Client: The target is a DUF4365 domain-containing protein from Bacteroidota, with this sequence: MEFLGRVGKRKIYYLQVRSHPEWANSLPKNDWIAFTIAHKEDEELIPPIVKKCIDKNVSYTCSSGELADLTEDYFDEEVLWRSIDENEFGNNSILITTAHRDFEEGFWFSSAVAHDDKFDLNQVVCIDATKRNTKVLLIKLIEKINKGWLPPESWLSN

The starting design is a 65-residue minibinder: EYYRQLQNLLSIAEKVLDRHGIDVEEVKSEDERFRWFYDKLENGEATPEEVREFFRIVLEKVEER

Predicted complex (target, then binder):
């Protein structure tokens, strides 16, 4: 897992699932945001990503890529399935999930907007399920946001 | 804290039902069991066991689709 920089005080990390067989070991334990990137060809990776994020007590997920909506569905359904288990009830009951059609808006939301009134969500892990190297795009986007860039209103998720 | 947890869990259940094409208000009108548990969560009155039973009902309806 590689540190990419900060958006304000929020730390931004990156990992590419396909290139790191034990990628989940580096995930934070609490108080973190997942920004996921998955396209159509990456669907088989979504269930393990979802399960590992929830195992690590992710607080907020922001899904992007062609499968943003499907990824959000998998997160929500996994929370329901775990909530039936008496030993897991209450775990992840505060998880908030969002899906973002636009990559740059999704990252901006995860790094600059997503928050919790009671918990300090100090870090974003960009979980790249793709075969492409999105790290360069994210580094440039971090710089752009820190200089005051905002997504166009037409891209904003509600 | 517990009330907040219940509201978030209810919101998650509603999103899952909606994405599977299941109209929550229609189910509430047709299934008294579902409505009873739904109201308990919405009012912050559900016990952990009642929440688990509600989610079992939700998942059953998802699987029927």
């Amino acid at each position: 897992m590689e540190f990419l920089g900060r958006v304000g005080k929020r730390k931004i990390y990156y990992l590419q699932v396909r290139s790191h067989p034990e990628w989940a070991n580096s995930l934070p334990k609490n108080d973190w945001i997942a920004f996921t990137i998955a396209h159509k060809e990456d669907e088989e990776l979504i269930p393990p990503i979802v399960k590992k994020c929830i195992d690590k007590n992710v607080s907020y997920t922001c899904s992007s890529g062609e499968l943003a909506d499907l990824t959000e569905d998998y997160f929500d359904e996994e929370v329901l399935w775990r909530s039936i288990d008496e030993n897991e009830f209450g775990n992840n009951s505060i998880l908030i999930t969002t899906a973002h059609r636009d990559f740059e808006e999704g990252f901006w939301f995860s790094s600059a907007v997503a928050h919790d009134d009671k918990f300090d969500l100090n870090q974003v892990v960009c979980i790249d399920a793709t075969k492409r190297n999105t790290k360069v795009l994210l580094i440039k986007l971090i710089e752009k946001i820190n200089k005051g860039w905002l997504p166009p209103e037409s891209w904003l998720s509600n | 804290e517990y009330y907040r947890q219940l509201q978030n869990l209810l919101s998650i259940a509603e999103k899952v039902l909606d994405r599977h094409g299941i109209d929550v208000e229609e189910v509430k009108s047709e299934d008294e069991r579902f409505r009873w548990f739904y109201d308990k969560l919405e009012n912050g009155e559900a016990t952990p066991e009642e929440v688990r039973e509600f989610f079992r009902i939700v998942l059953e309806k998802v699987e029927e689709r």

How does it sit on the target?

Consultant: Every structure and outcome here is a computed prediction, with no laboratory measurement behind it. The binder engages through helices 1 and 4. On helix 1, Lys15, Arg19 and His20 face an acidic stretch of target helix: Glu72, Asp73, Asp76 and Glu77. Binder Ile12 and Val16 rest against target Leu80. Binder Gln5, Asn8 and Leu9 meet the target loop around Ser93, and binder Arg4 forms a salt bridge with target Asp116.

On helix 4, Pro48 and Val51 lie against target Phe89, while binder Arg52, Phe55, Arg56 and Leu59 together cover target Leu80, Trp81, Ser83 and Ile84.

Client: In the first round, does changing binder phenylalanine 55 to tyrosine weaken the interaction?

Consultant: Yes, the predicted interaction weakens. Phe55 sits against target Leu80 and Ser83, whereas the tyrosine variant cannot be placed reliably. The added hydroxyl may not fit there. The start remains the working design, on which the next change is made.

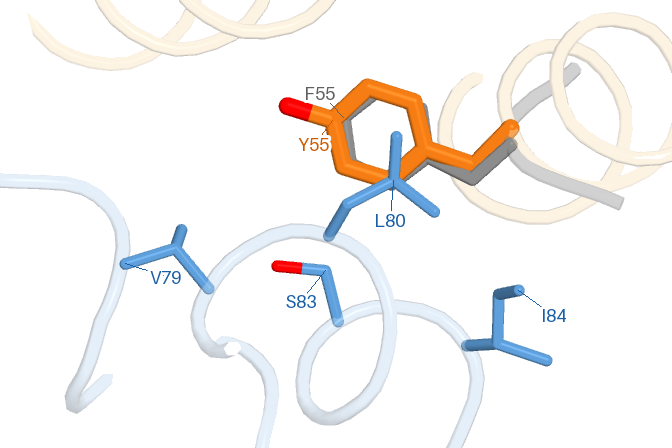
Phenylalanine 55 to tyrosine, with the old side chain gray, the new one orange, and target residues including Leu80 and Ser83 blue. Here and below, any dashes link polar atoms that lie close in one sampled model; some don't hold up in repeat predictions, and the text doesn't count them.

Client: Do isoleucine 12 to lysine and leucine 59 to isoleucine compromise binding relative to the working design?

Consultant: Yes, predicted binding suffers badly. Binder Ile12 normally contacts target Asp76, Val79 and Leu80, and binder Leu59 meets target Leu80, Trp81 and Ile84. The variant has no dependable placement. Burying lysine's charge beside nonpolar residues is a plausible cause, but neither change is isolated.

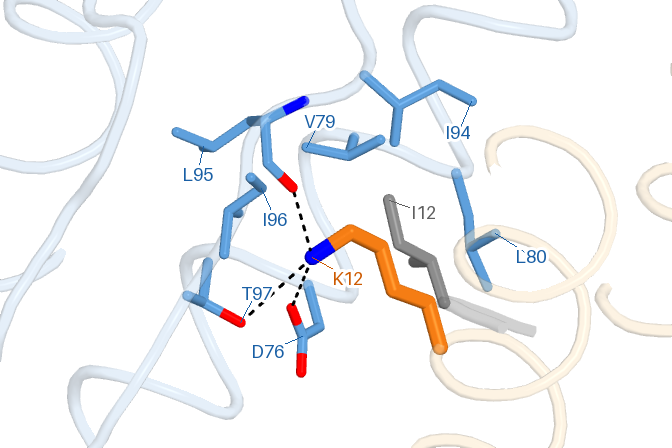
Isoleucine 12 to lysine, near target Asp76, Val79 and Leu80.

Client: Is the binder improved by valine 51 to threonine with phenylalanine 55 to asparagine?

Consultant: It appears so in the prediction, and both enter the working design. Thr51 keeps valine's contact with target Phe89. Asn55 still meets target Leu80 and now hydrogen-bonds to target Ser83, which phenylalanine only lies against. Pairing an amide with that hydroxyl may explain the gain, though threonine could contribute.

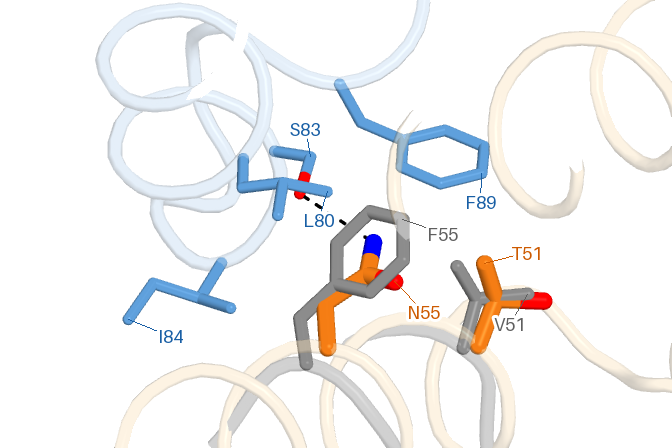
Phenylalanine 55 to asparagine and valine 51 to threonine, with target Leu80, Ser83 and Phe89.

Client: What is your verdict on lysine 15 to threonine: a help, a hindrance, or neither?

Consultant: A large predicted hindrance. Binder Lys15 forms salt bridges with target Glu72 and Asp76 and hydrogen-bonds to both the backbone and side chain of target Thr97. Threonine merely grazes Asp76, apparently lacking the reach and charge to sustain that network.

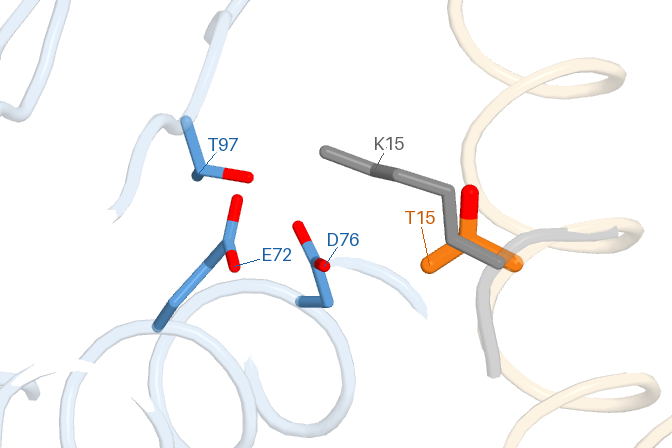
Lysine 15 to threonine, facing target Glu72, Asp76 and Thr97.

Client: Do leucine 9 to glutamate and arginine 56 to lysine weaken the interaction?

Consultant: No, the modelled interaction is essentially unaffected, and the pair is not kept. Glu9 gives up leucine's contacts with target Phe89 and Ser93, while Lys56 meets target Ile84 as arginine does. Binder Thr51 also loses Phe89, but binder Arg4 gains target Ile94, perhaps compensating.

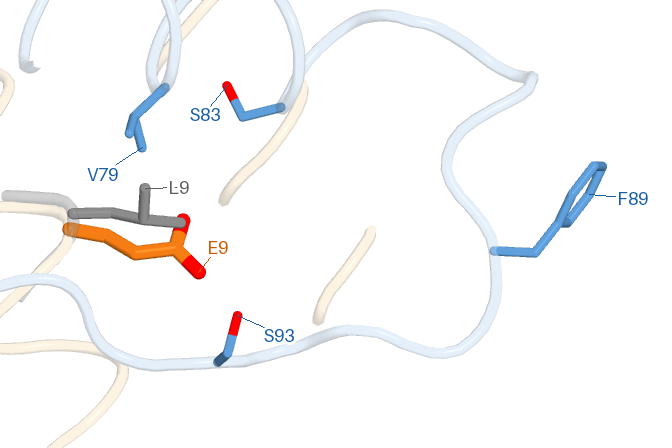
Leucine 9 to glutamate, near target Phe89 and Ser93.

Client: Do alanine 13 to isoleucine and proline 48 to methionine compromise binding?

Consultant: Yes, they are predicted to compromise it. On helix 1, Ile13 settles against target Leu80, which alanine hardly reaches, and Met48 retains proline's contact with target Phe89. Binder Asn8 and Leu9 even add interactions with target Ile94. These contacts don't explain the decline.

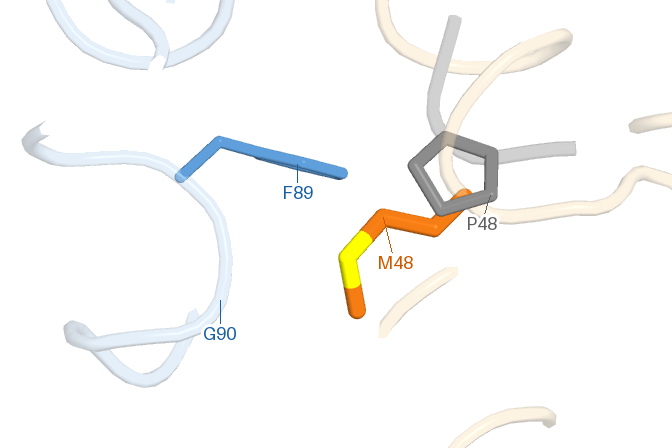
Proline 48 to methionine, beside target Phe89 and Gly90.

Client: Is the binder improved by arginine 4 to asparagine with lysine 15 to histidine?

Consultant: It appears not; predicted binding worsens. Asn4 loses the salt bridge to target Asp116. His15 touches target Glu72 and hydrogen-bonds to target Asp76, but lacks lysine's salt bridges and its bonds to target Thr97. Binder Ile12 also loses target Leu80. Histidine, shorter and mostly uncharged, probably replaces lysine poorly.

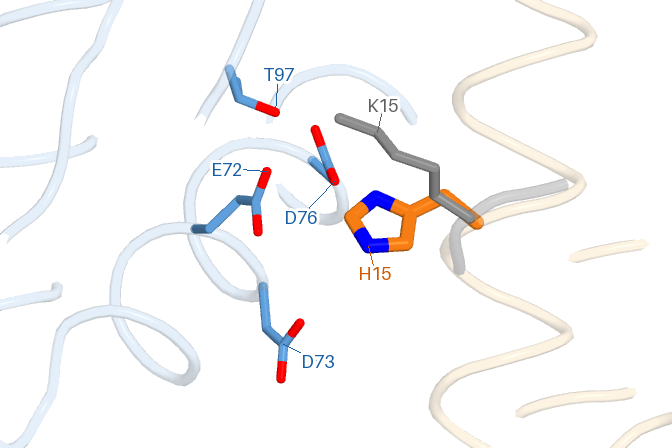
Lysine 15 to histidine, with target Glu72, Asp76 and Thr97.

Client: Is arginine 52 to valine a help, a hindrance, or neither?

Consultant: A major hindrance to computed binding. Arg52 lies along target Ser83 and Ile84. Valine contacts target Asn87 and Glu88 instead, and binder Ile12 loses target Val79. This suggests that the short, branched side chain alters how the binder seats itself.

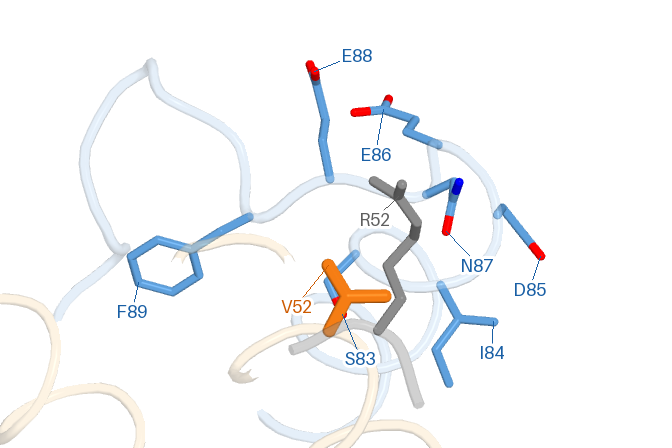
Arginine 52 to valine, alongside target Ser83 through Phe89.

Client: Do leucine 9 to aspartate and leucine 59 to phenylalanine weaken the interaction?

Consultant: Yes, the predicted weakening is large. Asp9 loses target Phe89 and Ser93, and binder Thr51 loses Phe89 too. Phe59 keeps target Leu80 and Trp81, it and binder Asn55 gain target Ile84, and binder Arg4 gains target Ile94. Similar losses are tolerated in the Glu9 round, so aspartate's shorter reach or the bulky ring may be responsible.

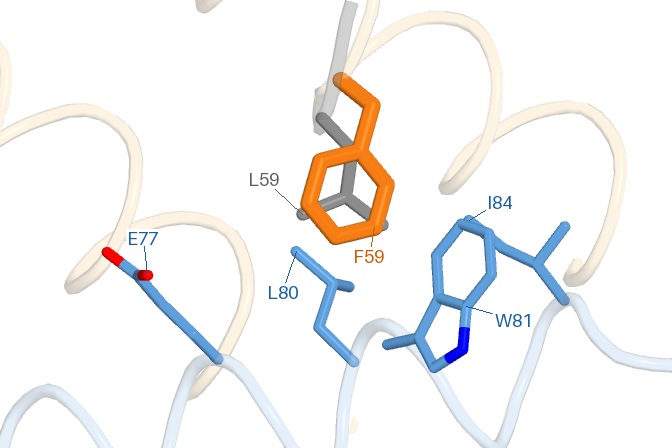
Leucine 59 to phenylalanine, near target Leu80, Trp81 and Ile84.

Client: Do arginine 4 to lysine and asparagine 8 to aspartate compromise binding?

Consultant: Yes, modelled binding is poorer. Lys4 fails to hold target Asp116. Asp8 still touches target Ile94 but loses asparagine's hydrogen bonds to the target backbone at Ser93 and Leu95, plausibly because a carboxylate cannot donate as an amide does. Binder Leu9 and Ile12 gain Ile94, while binder Arg19 loses its salt bridge to target Asp73.

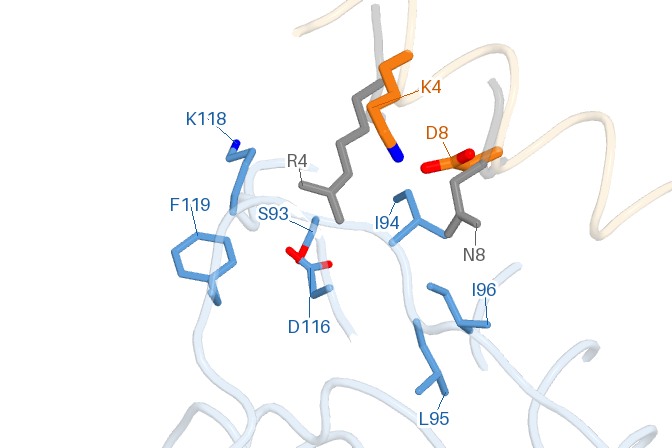
Asparagine 8 to aspartate and arginine 4 to lysine, with target Ser93, Leu95 and Asp116.

Client: Is the binder improved by leucine 9 to methionine with valine 58 to lysine?

Consultant: It appears not; predicted binding worsens sharply. In the working design, Leu9 meets target Phe89 and Ser93, and Val58, on helix 4, only brushes target Leu80. The variant has no trustworthy bound arrangement. A charge at position 58 might disturb the binder's own packing, but methionine cannot be ruled out.

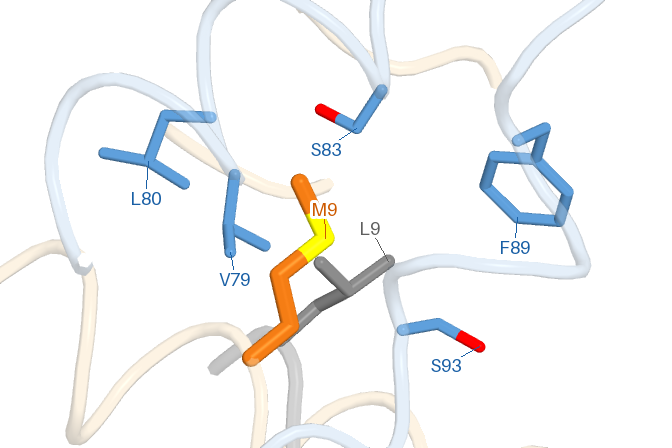
Leucine 9 to methionine, laid onto the earlier design's pose near target Phe89 and Ser93.

Client: What is your verdict on arginine 4 to histidine: help, hindrance, or neither?

Consultant: Neither, really, by the prediction, so arginine stays. His4 loses the salt bridge to target Asp116 and finds no lasting replacement. That bridge therefore seems to add little, perhaps because water competes for both charges. It also points toward positions 15 and 8 as the costly changes in the earlier rounds involving Arg4.

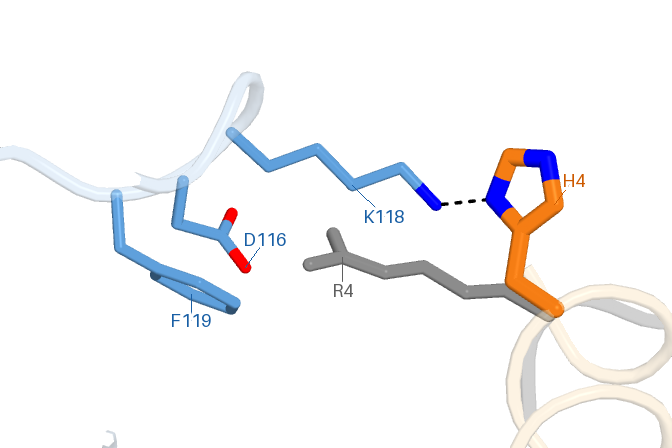
Arginine 4 to histidine, near target Asp116, Lys118 and Phe119.

Client: Do glutamate 1 to alanine and leucine 9 to alanine weaken the interaction?

Consultant: Yes, the computed interaction is weaker. Position 1, at the binder's tip, skims target Lys118 either way. Ala9 loses target Phe89 and Ser93, and binder Thr51 parts from Phe89. Lost packing may matter, but the Glu9 round tolerates the same losses, so the contacts don't settle the cause.

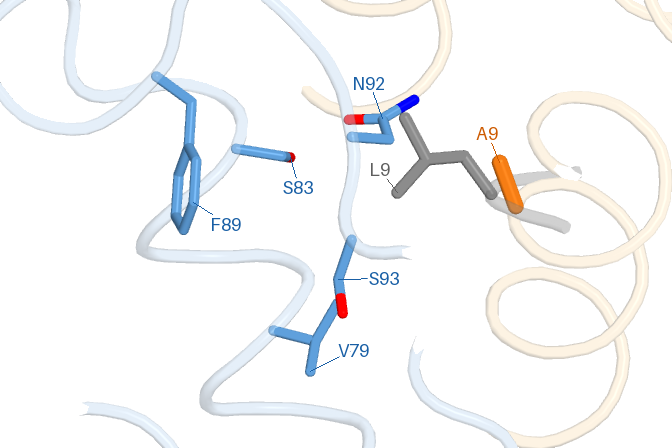
Leucine 9 to alanine, with target Phe89, Asn92 and Ser93.

Client: Do lysine 15 to leucine and arginine 52 to methionine compromise binding?

Consultant: Yes, severely, according to the prediction. Leu15 retains only a faint touch on target Asp76, losing lysine's salt bridges and hydrogen bonds. Met52 keeps target Ile84 and trades target Ser83 for Glu86 and Phe89. Both changes remove positive charge facing an acidic surface, so both may contribute.

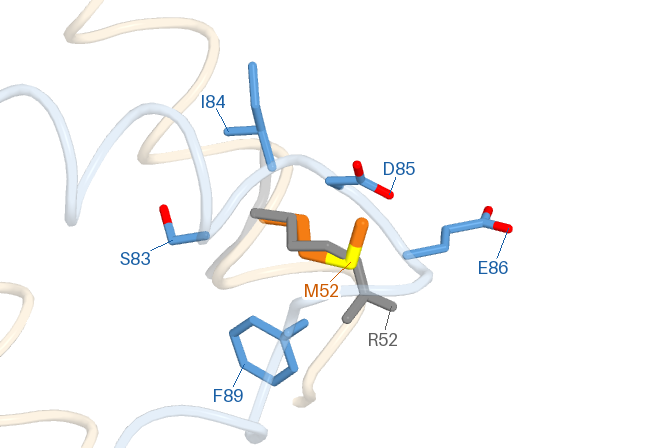
Arginine 52 to methionine, near target Ile84, Glu86 and Phe89.

Client: Is the binder improved by arginine 56 to isoleucine with valine 58 to isoleucine?

Consultant: It appears not; modelled binding is far worse. Ile56 still meets target Ile84, and Ile58, like valine, scarcely reaches target Leu80. Binder Asn55 loses its contact with Leu80, but that alone hardly explains so large a drop.

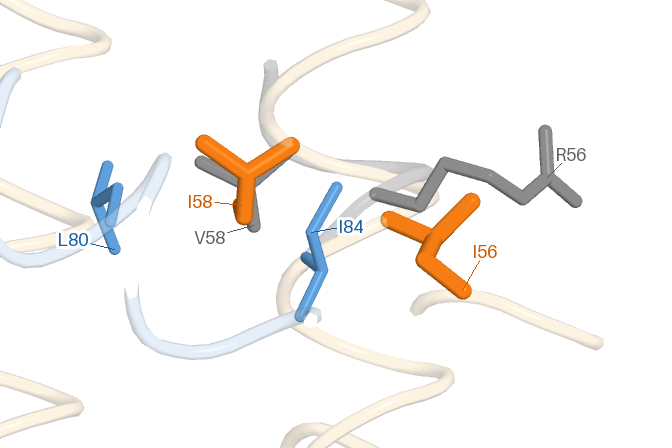
Arginine 56 to isoleucine and valine 58 to isoleucine, with target Leu80 and Ile84.

Client: Would you call asparagine 55 to tyrosine a help, a hindrance, or neither?

Consultant: A serious predicted hindrance. Asn55 offers contact with target Leu80 and a hydrogen bond to target Ser83, while tyrosine again leaves the binder's placement uncertain. Since phenylalanine is accommodated here, the trouble may be the extra length and polarity at the ring's tip.

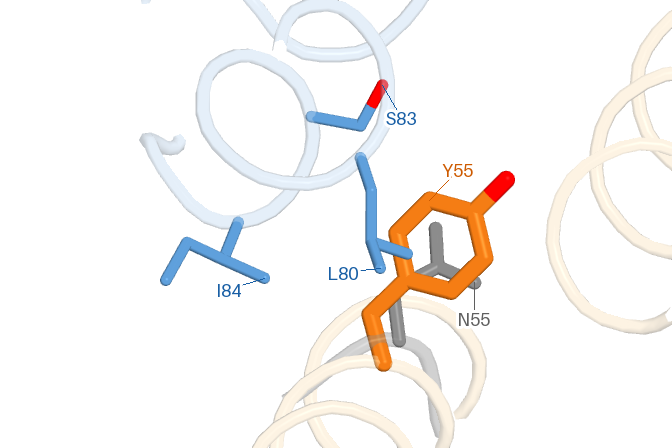
Asparagine 55 to tyrosine, beside target Leu80, Ser83 and Ile84.

Client: Does proline 48 to glutamate weaken the interaction?

Consultant: No, the predicted interaction tightens, and Glu48 joins the working design. Both residues rest against target Phe89, so the contacts don't explain the gain. Glutamate is often favorable near the beginning of a helix and might steady binder helix 4.

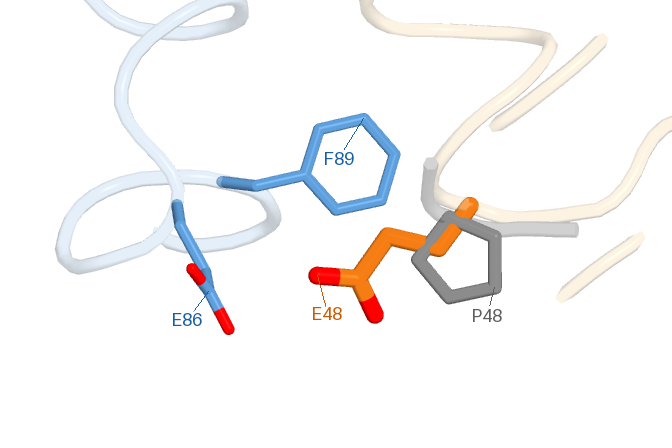
Proline 48 to glutamate, near target Glu86 and Phe89.

Client: Do arginine 4 to asparagine and asparagine 8 to methionine compromise binding?

Consultant: Yes, the predicted loss is large. Asn4 gives up target Asp116. Met8 touches target Ile94 but loses the backbone hydrogen bonds at target Ser93 and Leu95. Binder Gln5 gains Ile94, and binder Leu9 loses Ser93. Given the neutral His4 round, losing Asn8's amide is the likelier cause.

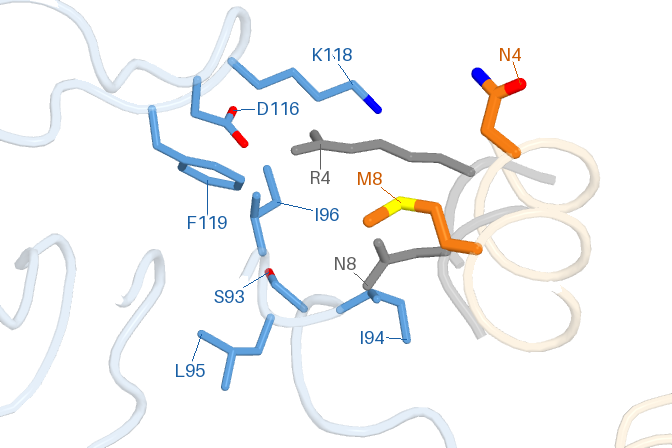
Asparagine 8 to methionine and arginine 4 to asparagine, with target Ser93, Ile94, Leu95 and Asp116.

Client: Is the binder improved by glutamine 5 to methionine with glutamate 63 to leucine?

Consultant: It appears so; predicted binding improves, and both are kept. Met5 gives up glutamine's hydrogen bond to target Ser93 but stays against it and also reaches target Phe89. Near the end of helix 4, Leu63 nestles against target Trp81, which glutamate only grazes. Each puts a nonpolar side chain beside an aromatic residue, and either could supply the gain.

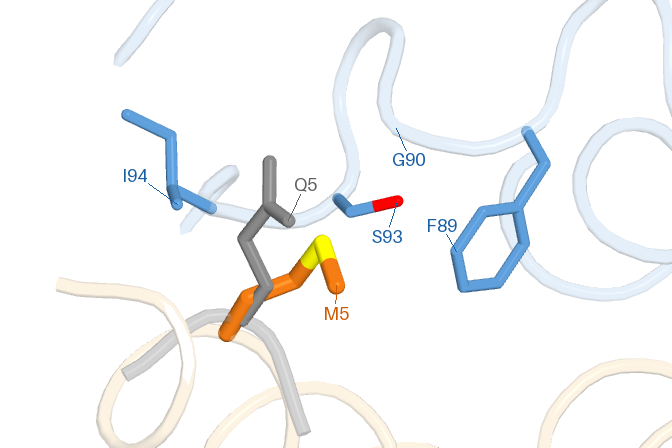
Glutamine 5 to methionine, near target Phe89 and Ser93.

Client: Which design comes out best overall?

Consultant: The current working design: EYYRMLQNLLSIAEKVLDRHGIDVEEVKSEDERFRWFYDKLENGEATEEETREFNRIVLEKVLER

It carries Met5, Glu48, Thr51, Asn55 and Leu63. Its predicted binding is far better than the starting design's, and its interface is modelled with confidence.

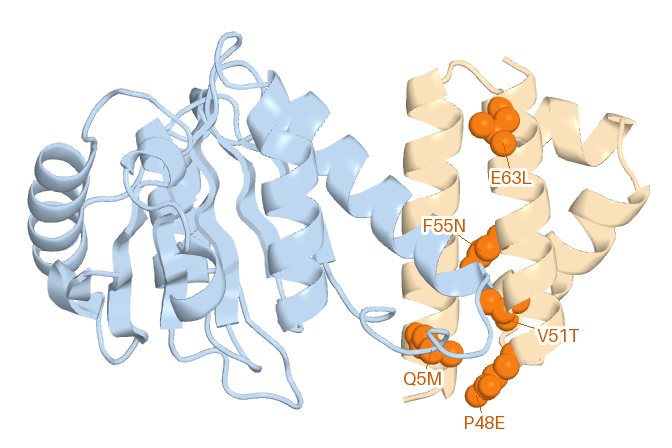
The final complex, with the target pale blue, the binder pale orange, and side chains that differ from the start as orange spheres.

Client: What does this target want from a binder?

Consultant: On helix 1, the predictions favor two polar anchors: a long, positive Lys15 for target Glu72, Asp76 and Thr97, and probably the Asn8 amide for the target loop's backbone. On helix 4, they favor the long Arg52 along target Ser83 and Ile84, and a compact hydrogen-bonding Asn55, introduced together with Thr51.

They also favor nonpolar cover, with binder Ile12, Val16 and Leu59 around target Leu80, extended by the Met5 and Leu63 pair toward target Phe89 and Trp81. Glutamate is preferred to proline at binder position 48, while binder Arg4's salt bridge looks dispensable.

The predictions argue against tyrosine at 55, valine at 52, and removing Lys15's charge. Less certainly, because the changes come in pairs, they disfavor replacing Asn8 or Leu59 and putting lysine at 12 or 58. Added contacts alone do not guarantee better predicted binding.